Engineer: How does a small helical binder cover a surface where greasy side chains lie among charges and exposed backbone groups? Burying the first is favorable, but the others need partners once water is displaced. The target is an ABC-type quaternary amine transporter from Actinomycetota, and the binder is a 94-residue minibinder.

Target: MTFNGLEISEVSVELGGKRVLQSINVSLEAGNVLAVLGPSGCGKSTLLKVIAGIVTPTDGQIFWNSADVLKTPVHKRGIGLMFQNNALFPHMSVHENIRFGLEMLSVPKDEANERTIALLELVDLKGYGNRAVDSLSGGESQRVALARVLAPEPKLVLLDEPFNSLDRALRRNLVDQVFEILRAKKITSIHVTHEGDEASLFSDSILIIEDGQIINKGTFAEIIDLPSNVVSAELLGLRTIWVPDAHFRDGNWIFSTPWGFKEHNGQKSERYQLLLRPHHIQLSNNGLEAIVTKTFHTTGQRYINCNIGNLNNLTVLVDDDISVGESIHLAVDLDSIEVLTA

Starting binder: SITLEQYQSQMLQLQNSFPGDEVLKVILDQNEEIELQETVSKKEVEDAFDKILEAAKKVKEESGGKDEERYEKIIKFIKRYRKLFLELVDEMNQ

Predicted structure:
């Protein structure tokens, strides 16, 4: 009868006559991390609002530690929520913004200051405490907002794209550090992201939403084992992304790839990456030589990583047993290579 | 004005700053009353805090003098929070 964690049962939400969420079912054990993936506008933020008690579901039930969340006063829920556009108090310093919520929690002053300093280190803003909020970049402001939400040590924390303003290297380091701390403190968390690295590396379970419905859920391993799950694989980051050698000529970008030149009609001021999906790469005697560097098998499907020319860590879906160090030949249709604006 | 999400985040942060006090129920009720809006005006924030402060004063009065120091700290904190929040709304209107 007693469940320690979050249970969402058949939750549906209508806003303005439109069904935004349909029959959502989620279980999240206390202390665990749930990642929520999906396209823009698919209902991810609404799901967080429903859990926080800001939006009343049209149907269904939500339980936290076996208590009906909808019947629990909000102040007893202990839920922290950070929206994507969370704002800081403009006339308080960074340090003051983070420790503000600690004033009414019987935390000794010295401990509150130590917590604030530790949170600044956690979000890679060591030494920023005396900075004025208006001097911060958007990414710095977002990290301060994250620290502020974590400062009271909520029992459940809901994060809506908490790292989206950060460059790729900084984001990965911060994600690892933040979720390591949350796990050590046994804080239950749900984070909404469009970045597969956050979902696949740091979450205990993953929820994929499209058009207000769950299209996949489970551990990373369970999701990538499903046969028709190319969409989930793409969202989870099994694709290969790289910065190509490129030049601009007559309104067109020309990208160099191992398999040839790819043209893209874009602006000279833009920067681009190329994306190649594992299932678009074929073993072919007429292909280019690649050296296998890693093999792995995820529930029912075989993958390799390989190097071909200057392209490292190309991920390929394979049918056969292939050994590390083996030379194979790979063919790619240039039309299958996608161009991403950076 | 500010967006509904900015308002909701700040009010939830206010709620999480208290260790389970009954005054927080009134904060929740104010948050829900504006759910159908896309933006929240400065006057709407002022009106919400007026109601929250009146509820807090009523709880203090009904306590009959018990825990008066605690309730006075709560009211002072809500007043300070109101000031900071209204400053935020002013900055967002620029």
């Amino acid at each position: 009868m007693t469940f320690n964690g979050l249970e969402i049962s058949e939750v549906s939400v209508e806003l303005g006559g439109k069904r935004v969420l349909q029959s959502i079912n989620v279980s999240l054990e206390a202390g665990n991390v749930l990642a929520v993936l999906g396209p823009s506008g698919c209902g991810k933020s609404t799901l967080l609002k429903v859990i926080a008690g800001i939006v009343t579901p049209t149907d269904g039930q939500i339980f936290w530690n076996s208590a009906d969340v909808l019947k629990t006063p909000v102040h007893k829920r202990g839920i922290g929520l950070m929206f994507q556009n969370n704002a800081l108090f403009p006339h308080m310093s960074v340090h003051e913004n983070i420790r503000f919520g600690l004033e009414m929690l019987s935390v000794p002053k010295d401990e509150a200051n130590e917590r604030t300093i530790a949170l600044l280190e956690l979000v890679d803003l060591k030494g920023y405490g005396n900075r004025a909020v208006d001097s911060l970049s958007g990414g710095e402001s977002q990290r301060v907002a994250l620290a502020r939400v974590l400062a009271p040590e909520p029992k459940l924390v809901l994060l809506d794209e908490p790292f989206n303003s950060l460059d790729r290297a900084l984001r990965r380091n911060l994600v690892d550090q933040v979720f390591e701390i949350l796990r050590a403190k046994k804080i239950t968390s749900i984070h909404v992201t469009h970045e597969g690295d956050e979902a696949s590396l740091f979450s205990d379970s993953i929820l994929i939403i499209e058009d207000g419905q769950i299209i996949n859920k489970g551990t990373f391993a369970e999701i990538i084992d499903l046969p028709s799950n190319v969409v989930s694989a793409e969202l989870l980051g099994l694709r290969t992304i790289w910065v190509p050698d490129a030049h601009f000529r007559d309104g067109n970008w020309i990208f160099s790839t191992p398999w040839g030149f790819k043209e893209h009609n874009g602006q000279k001021s833009e920067r681009y990456q190329l994306l190649l999906r594992p299932h678009h790469i074929q073993l072919s005697n007429n292909g280019l030589e690649a050296i296998v560097t890693k093999t792995f098998h995820t529930t029912g499907q075989r993958y390799i990583n390989c190097n071909i020319g200057n392209l490292n860590n190309l991920t390929v879906l394979v049918d056969d047993d292939i050994s590390v160090g083996e030379s194979i030949h790979l063919a790619v249709d240039l039309d299958s290579i996608e161009v991403l604006t950076a | 004005s500010i967006t509904l999400e900015q308002y909701q985040s700040q009010m939830l942060q206010l709620q999480n700053s208290f260790p389970g006090d009954e005054v927080l129920k009134v904060i929740l009720d104010q948050n829900e009353e504006i759910e159908l809006q896309e933006t929240v005006s400065k006057k709407e924030v002022e009106d919400a805090f007026d109601k929250i402060l009146e509820a807090a004063k009523k709880v203090k009065e009904e306590s009959g003098g018990k825990d008066e120091e605690r309730y006075e700290k709560i009211i002072k904190f809500i007043k300070r929070y109101r000031k900071l929040f209204l400053e935020l709304v002013d900055e967002m209107n620029q």

Analyst: All structures and binding effects here are computed predictions, not laboratory measurements. Initially, binder helix 1 lays mostly polar side chains across the target's K49, F83 and N86, while helix 4 covers the target's F89, P90, F100 and M104.

Engineer: Is F18V+E91Y an improvement over that starting baseline?

Analyst: No, it's predicted to be on par. Shrinking the binder's loop residue F18 gives up its contact with target M104, while position 91 in helix 4 rests against target P90 as either glutamate or tyrosine. Neither swap is kept.

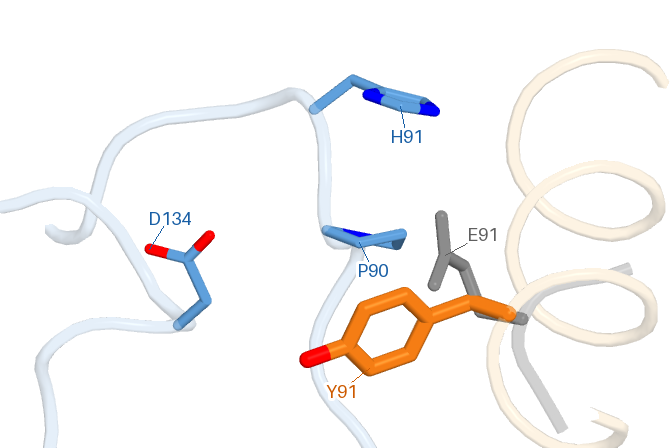
E91Y near target P90, H91 and D134, with the old side chain gray, the new one orange and target residues blue. Throughout, dashed lines are the polar contacts of just the one model drawn; the text goes by what most predictions agree on, which may be fewer bonds.

Engineer: If we swap in Q10I+E87L, does the binder hold on any differently?

Analyst: Not really; the predicted hold is about the same, so the baseline stays. In helix 1, isoleucine keeps Q10's contact with target F89 but cannot make its hydrogen bond to the backbone of target A87. In helix 4, leucine meets target H91 as the glutamate does.

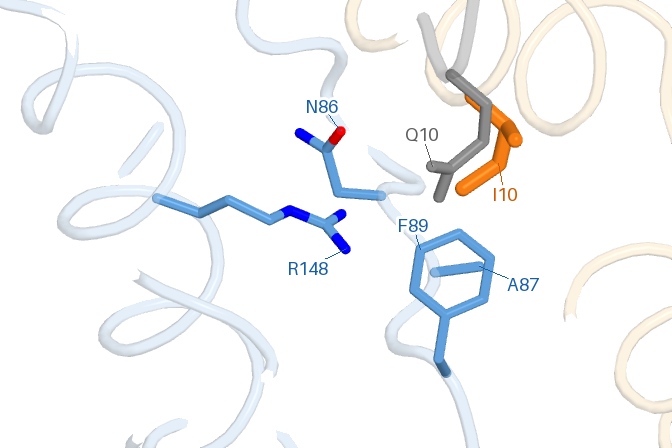
Q10I beside target N86, A87, F89 and R148.

Engineer: In the model, does L12H+E91Y tighten or loosen the complex?

Analyst: It tightens the modelled complex, and both swaps enter the baseline. In helix 1, L12 touches target L81. Histidine keeps that, adds target A52 and I54, and hydrogen-bonds to the A52 backbone. Binder position 91 stays against target P90, while binder S17 and L28 lose their contacts. A ring that both packs and donates a hydrogen bond plausibly suits this pocket, though neither swap is tested alone.

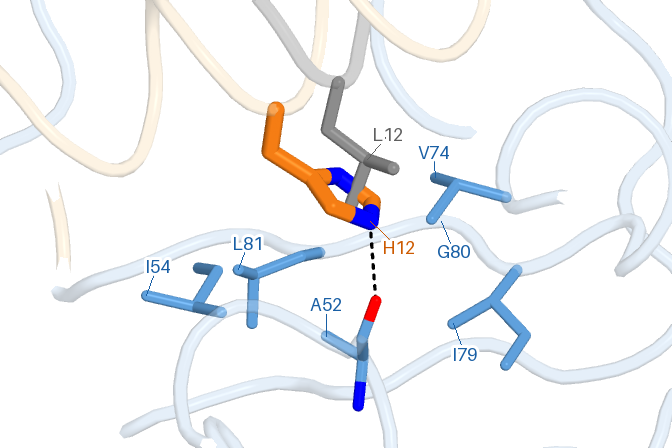
L12H among target A52, I54, V74, I79 and L81.

Engineer: Does R80E+L84M improve on the new baseline?

Analyst: No, it's a large predicted step backward and is dropped. In the baseline's helix 4, R80 lies on target F100 and forms a salt bridge with target E103, while L84 meets target F89, M92 and F100. The mutant has no reliable placement, so its contacts are unknown. Charge repulsion at position 80 is a reasonable suspect, but the methionine could contribute.

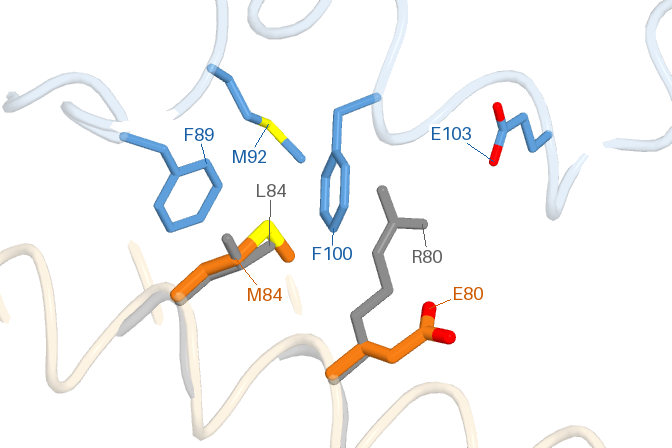
R80E and L84M with target F89, M92, F100 and E103.

Engineer: Does H12F+L88E change the binder's hold?

Analyst: Yes, it's predicted to lose hold badly, with no trustworthy bound arrangement, so the baseline stands. Phenylalanine cannot make H12's hydrogen bond to target A52, and glutamate puts a charge where the binder's L88, in helix 4, covers target A87 and P90. Either could be costly.

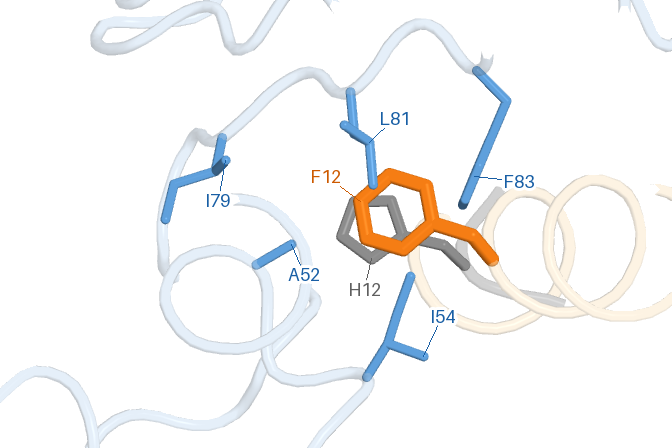
H12F with target A52, I54, I79, L81 and F83.

Engineer: Does L4Q+Y91E tighten or loosen things?

Analyst: It loosens the modelled complex and isn't kept. L4 in helix 1 has no lasting target contact, whereas glutamine hydrogen-bonds to target K49. Binder position 91 still touches target P90 after reverting to glutamate. These contacts don't explain the loss, and an added hydrogen bond evidently guarantees nothing.

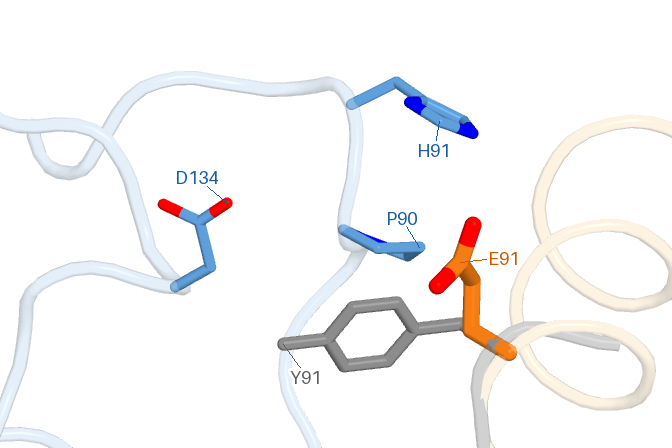
Y91E near target P90, H91 and D134.

Engineer: Is H12Y alone an improvement?

Analyst: No, it's computed to be on par, so histidine stays. Tyrosine retains the contacts with target A52, I54 and L81, reaches target V74 and I79, and moves the backbone hydrogen bond from A52 to I79. This suggests that either polar ring can serve the pocket.

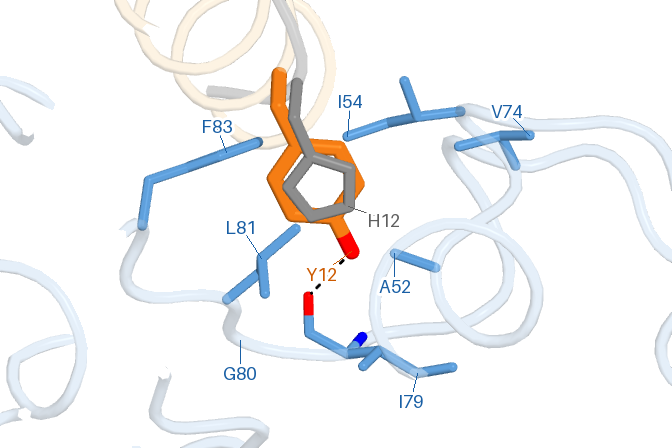
H12Y among target A52, I54, V74, I79 and L81.

Engineer: With L4F, does the binder hold on any differently?

Analyst: Yes, its predicted hold falls sharply, and leucine stays. The mutant can't be placed with confidence, although binder L4 has no steady partner on the target to lose. The bulkier ring might disturb how helix 1 sits, but the contacts offer no explanation.

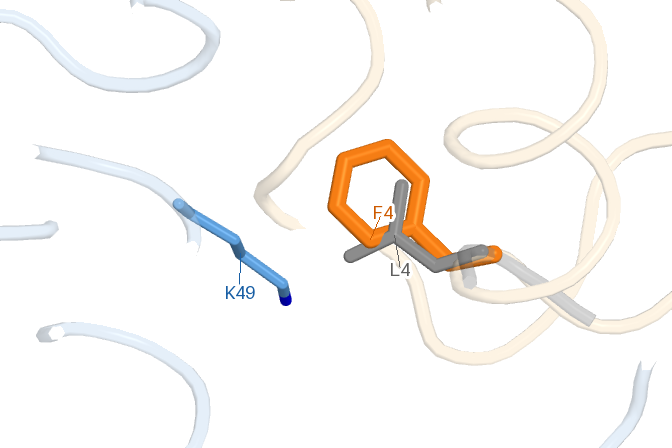
L4F near target K49.

Engineer: Is the complex tighter or looser with H12Q+Q13V?

Analyst: Looser in the model, so both are set aside. Glutamine at binder position 12 touches target L81 and hydrogen-bonds to the backbone of target I79, but gives up target A52 and I54. Next along helix 1, valine loses Q13's contact with target R148. Thinner packing at either position could account for the decline.

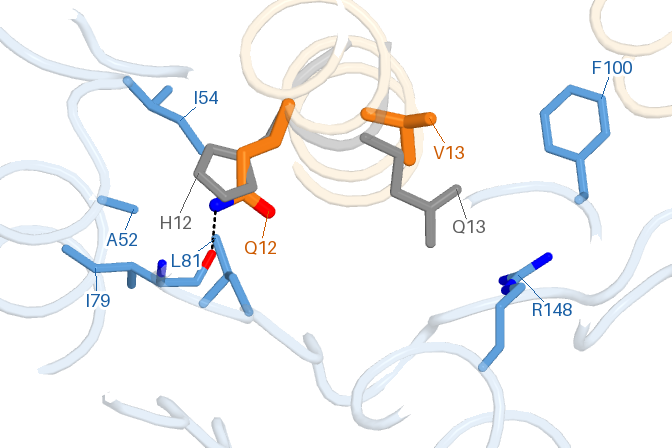
H12Q and Q13V with target A52, I54, I79, L81 and R148.

Engineer: Is L84A an improvement over the baseline?

Analyst: Yes, a predicted improvement, and it's carried forward. Leucine in helix 4 touches target F89, M92 and F100, while alanine touches only F89. Lost contacts don't themselves explain a gain. One inference is that leucine crowds this spot and a smaller side chain lets the helix settle.

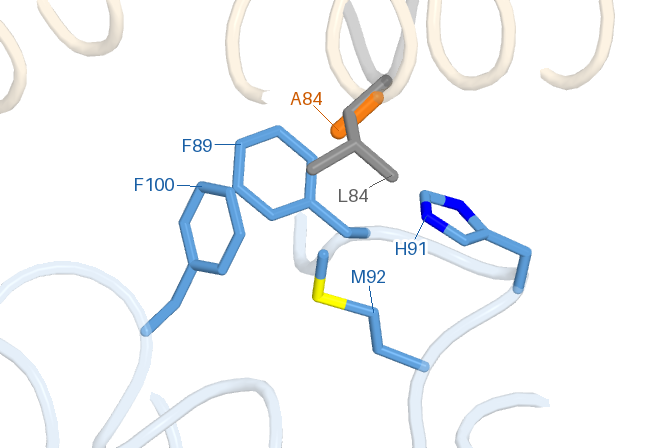
L84A facing target F89, H91, M92 and F100.

Engineer: If we swap in H12K+L88Y, does the hold change?

Analyst: Yes, the binder is predicted to lose hold, so neither is kept. Lysine leaves histidine's pocket for target F83 and lies near target K49, another positive charge. Tyrosine at binder position 88 keeps target F89 and P90 but loses A87. The binder shifts, gaining backbone hydrogen bonds elsewhere but breaking the salt bridge from its E5 to target K49. Repulsion may contribute, though the swaps can't be separated.

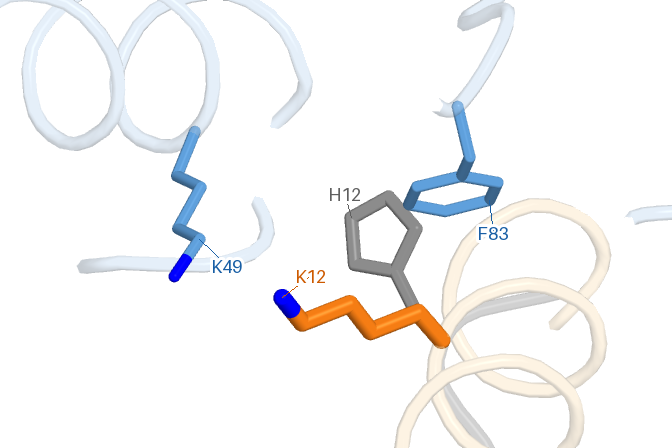
H12K near target K49 and F83, with the old binder overlaid on the new pose.

Engineer: Does G20L+L24D tighten or loosen the complex?

Analyst: It tightens the modelled complex greatly, and both join the baseline. Neither original residue steadily contacts the target. Now D24 in helix 2 sits against target V74 and H75 and hydrogen-bonds to their backbone, while L20 in the loop only grazes H75. Binder D21 also gains a hydrogen bond to that histidine, though binder N16 and F18 lose contacts. A carboxylate is a good partner for exposed backbone NH groups, which may explain the gain, but the loop swap could help position it.

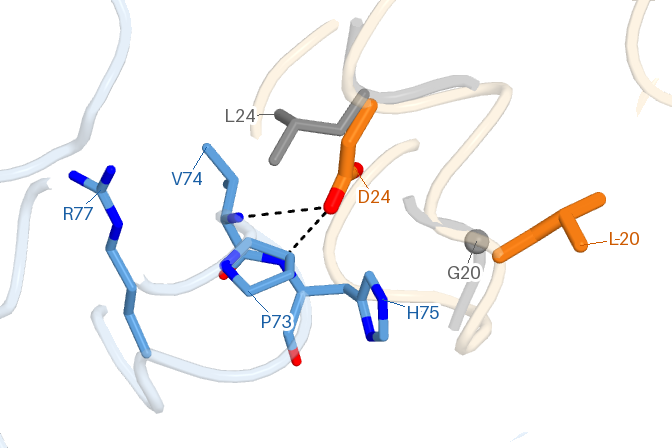
G20L and L24D beside target P73, V74, H75 and R77.

Engineer: Does D21E+L88F improve on that?

Analyst: No, it's predicted to be level, and the baseline stays. In helix 2, glutamate trades D21's hydrogen bond to target H75 for contact with target P73. Phenylalanine at binder position 88 still covers target A87 and P90, though no longer F89.

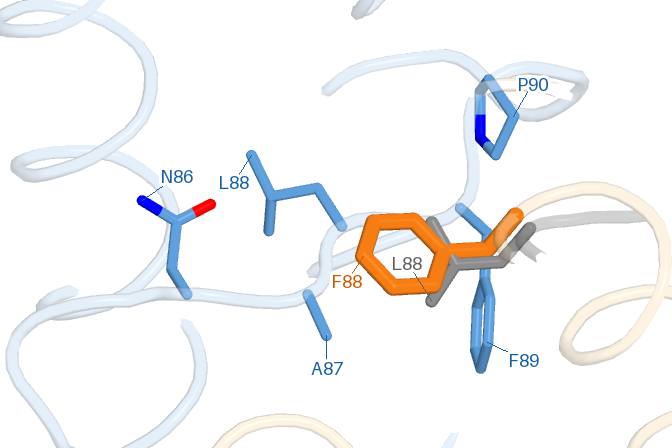
Binder swap L88F against target N86, A87, F89 and P90.

Engineer: Does the Q6H+Y91W mutant hold on any differently?

Analyst: Not really; the expected hold is much the same, and neither is adopted. Histidine in helix 1 preserves Q6's hydrogen bond to the backbone of target N85 and adds some packing there. Tryptophan rests on target P90 as tyrosine does, so both appear to inherit existing roles.

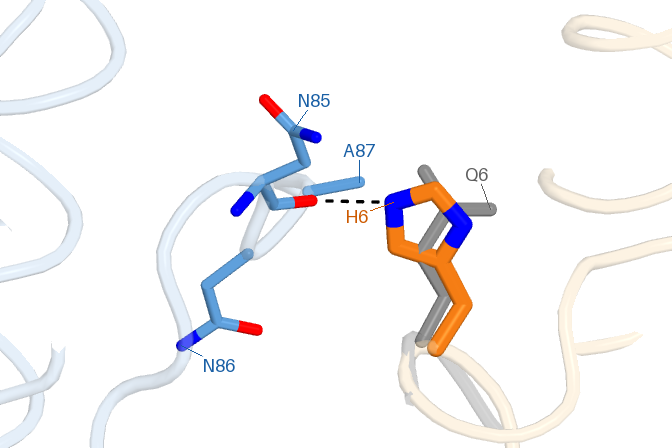
Q6H beside target N85, N86 and A87.

Engineer: Does E5D+P19T tighten or loosen the complex?

Analyst: Neither; modelled binding is essentially unchanged, and the baseline stays. The shorter aspartate in helix 1 keeps the salt bridge to target K49 and the contact with target F83. In the loop, threonine lies against target H75 as proline does.

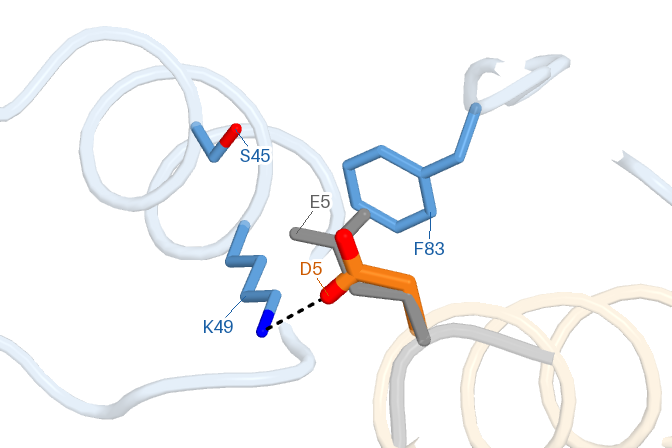
E5D near target S45, K49 and F83.

Engineer: Which design ranks best overall?

Analyst: The one carrying L12H+G20L+L24D+L84A+E91Y. It's predicted to bind far better than the start, with a confidently modelled interface.

Its sequence: SITLEQYQSQMHQLQNSFPLDEVDKVILDQNEEIELQETVSKKEVEDAFDKILEAAKKVKEESGGKDEERYEKIIKFIKRYRKAFLELVDYMNQ

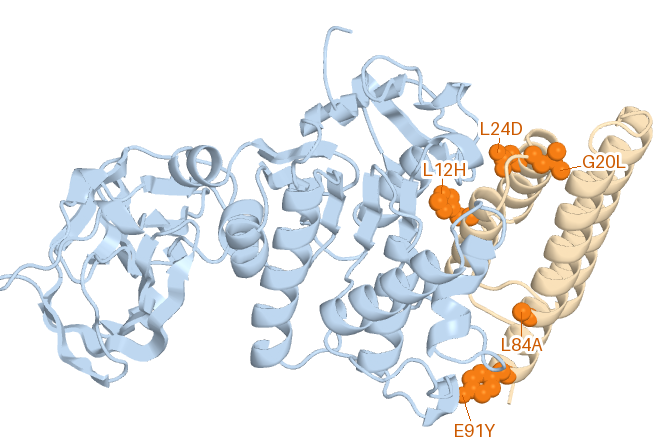
The whole final complex, with the target pale blue, the binder pale orange and side chains that differ from the start as orange spheres.

Engineer: So what does this target want from a binder?

Analyst: On helix 1, the predictions favor a hydrogen-bonding ring, histidine or tyrosine, at position 12, and an acid at 5 facing target K49. On helix 2, they favor aspartate at 24 against the backbone of target V74 and H75, together with leucine at loop position 20.

On helix 4, the favored design covers the target's hydrophobic patch with binder F77 and Y81, neither varied here, and pairs binder R80 with target E103. It has a small residue at 84, a hydrophobic one at 88 and an aromatic one at 91.

The predictions argue against phenylalanine at binder position 4. Less certainly, because the evidence comes from paired swaps, they also disfavor like charges beside target K49 or E103, an acid at binder position 88, and losing the polar ring at binder position 12.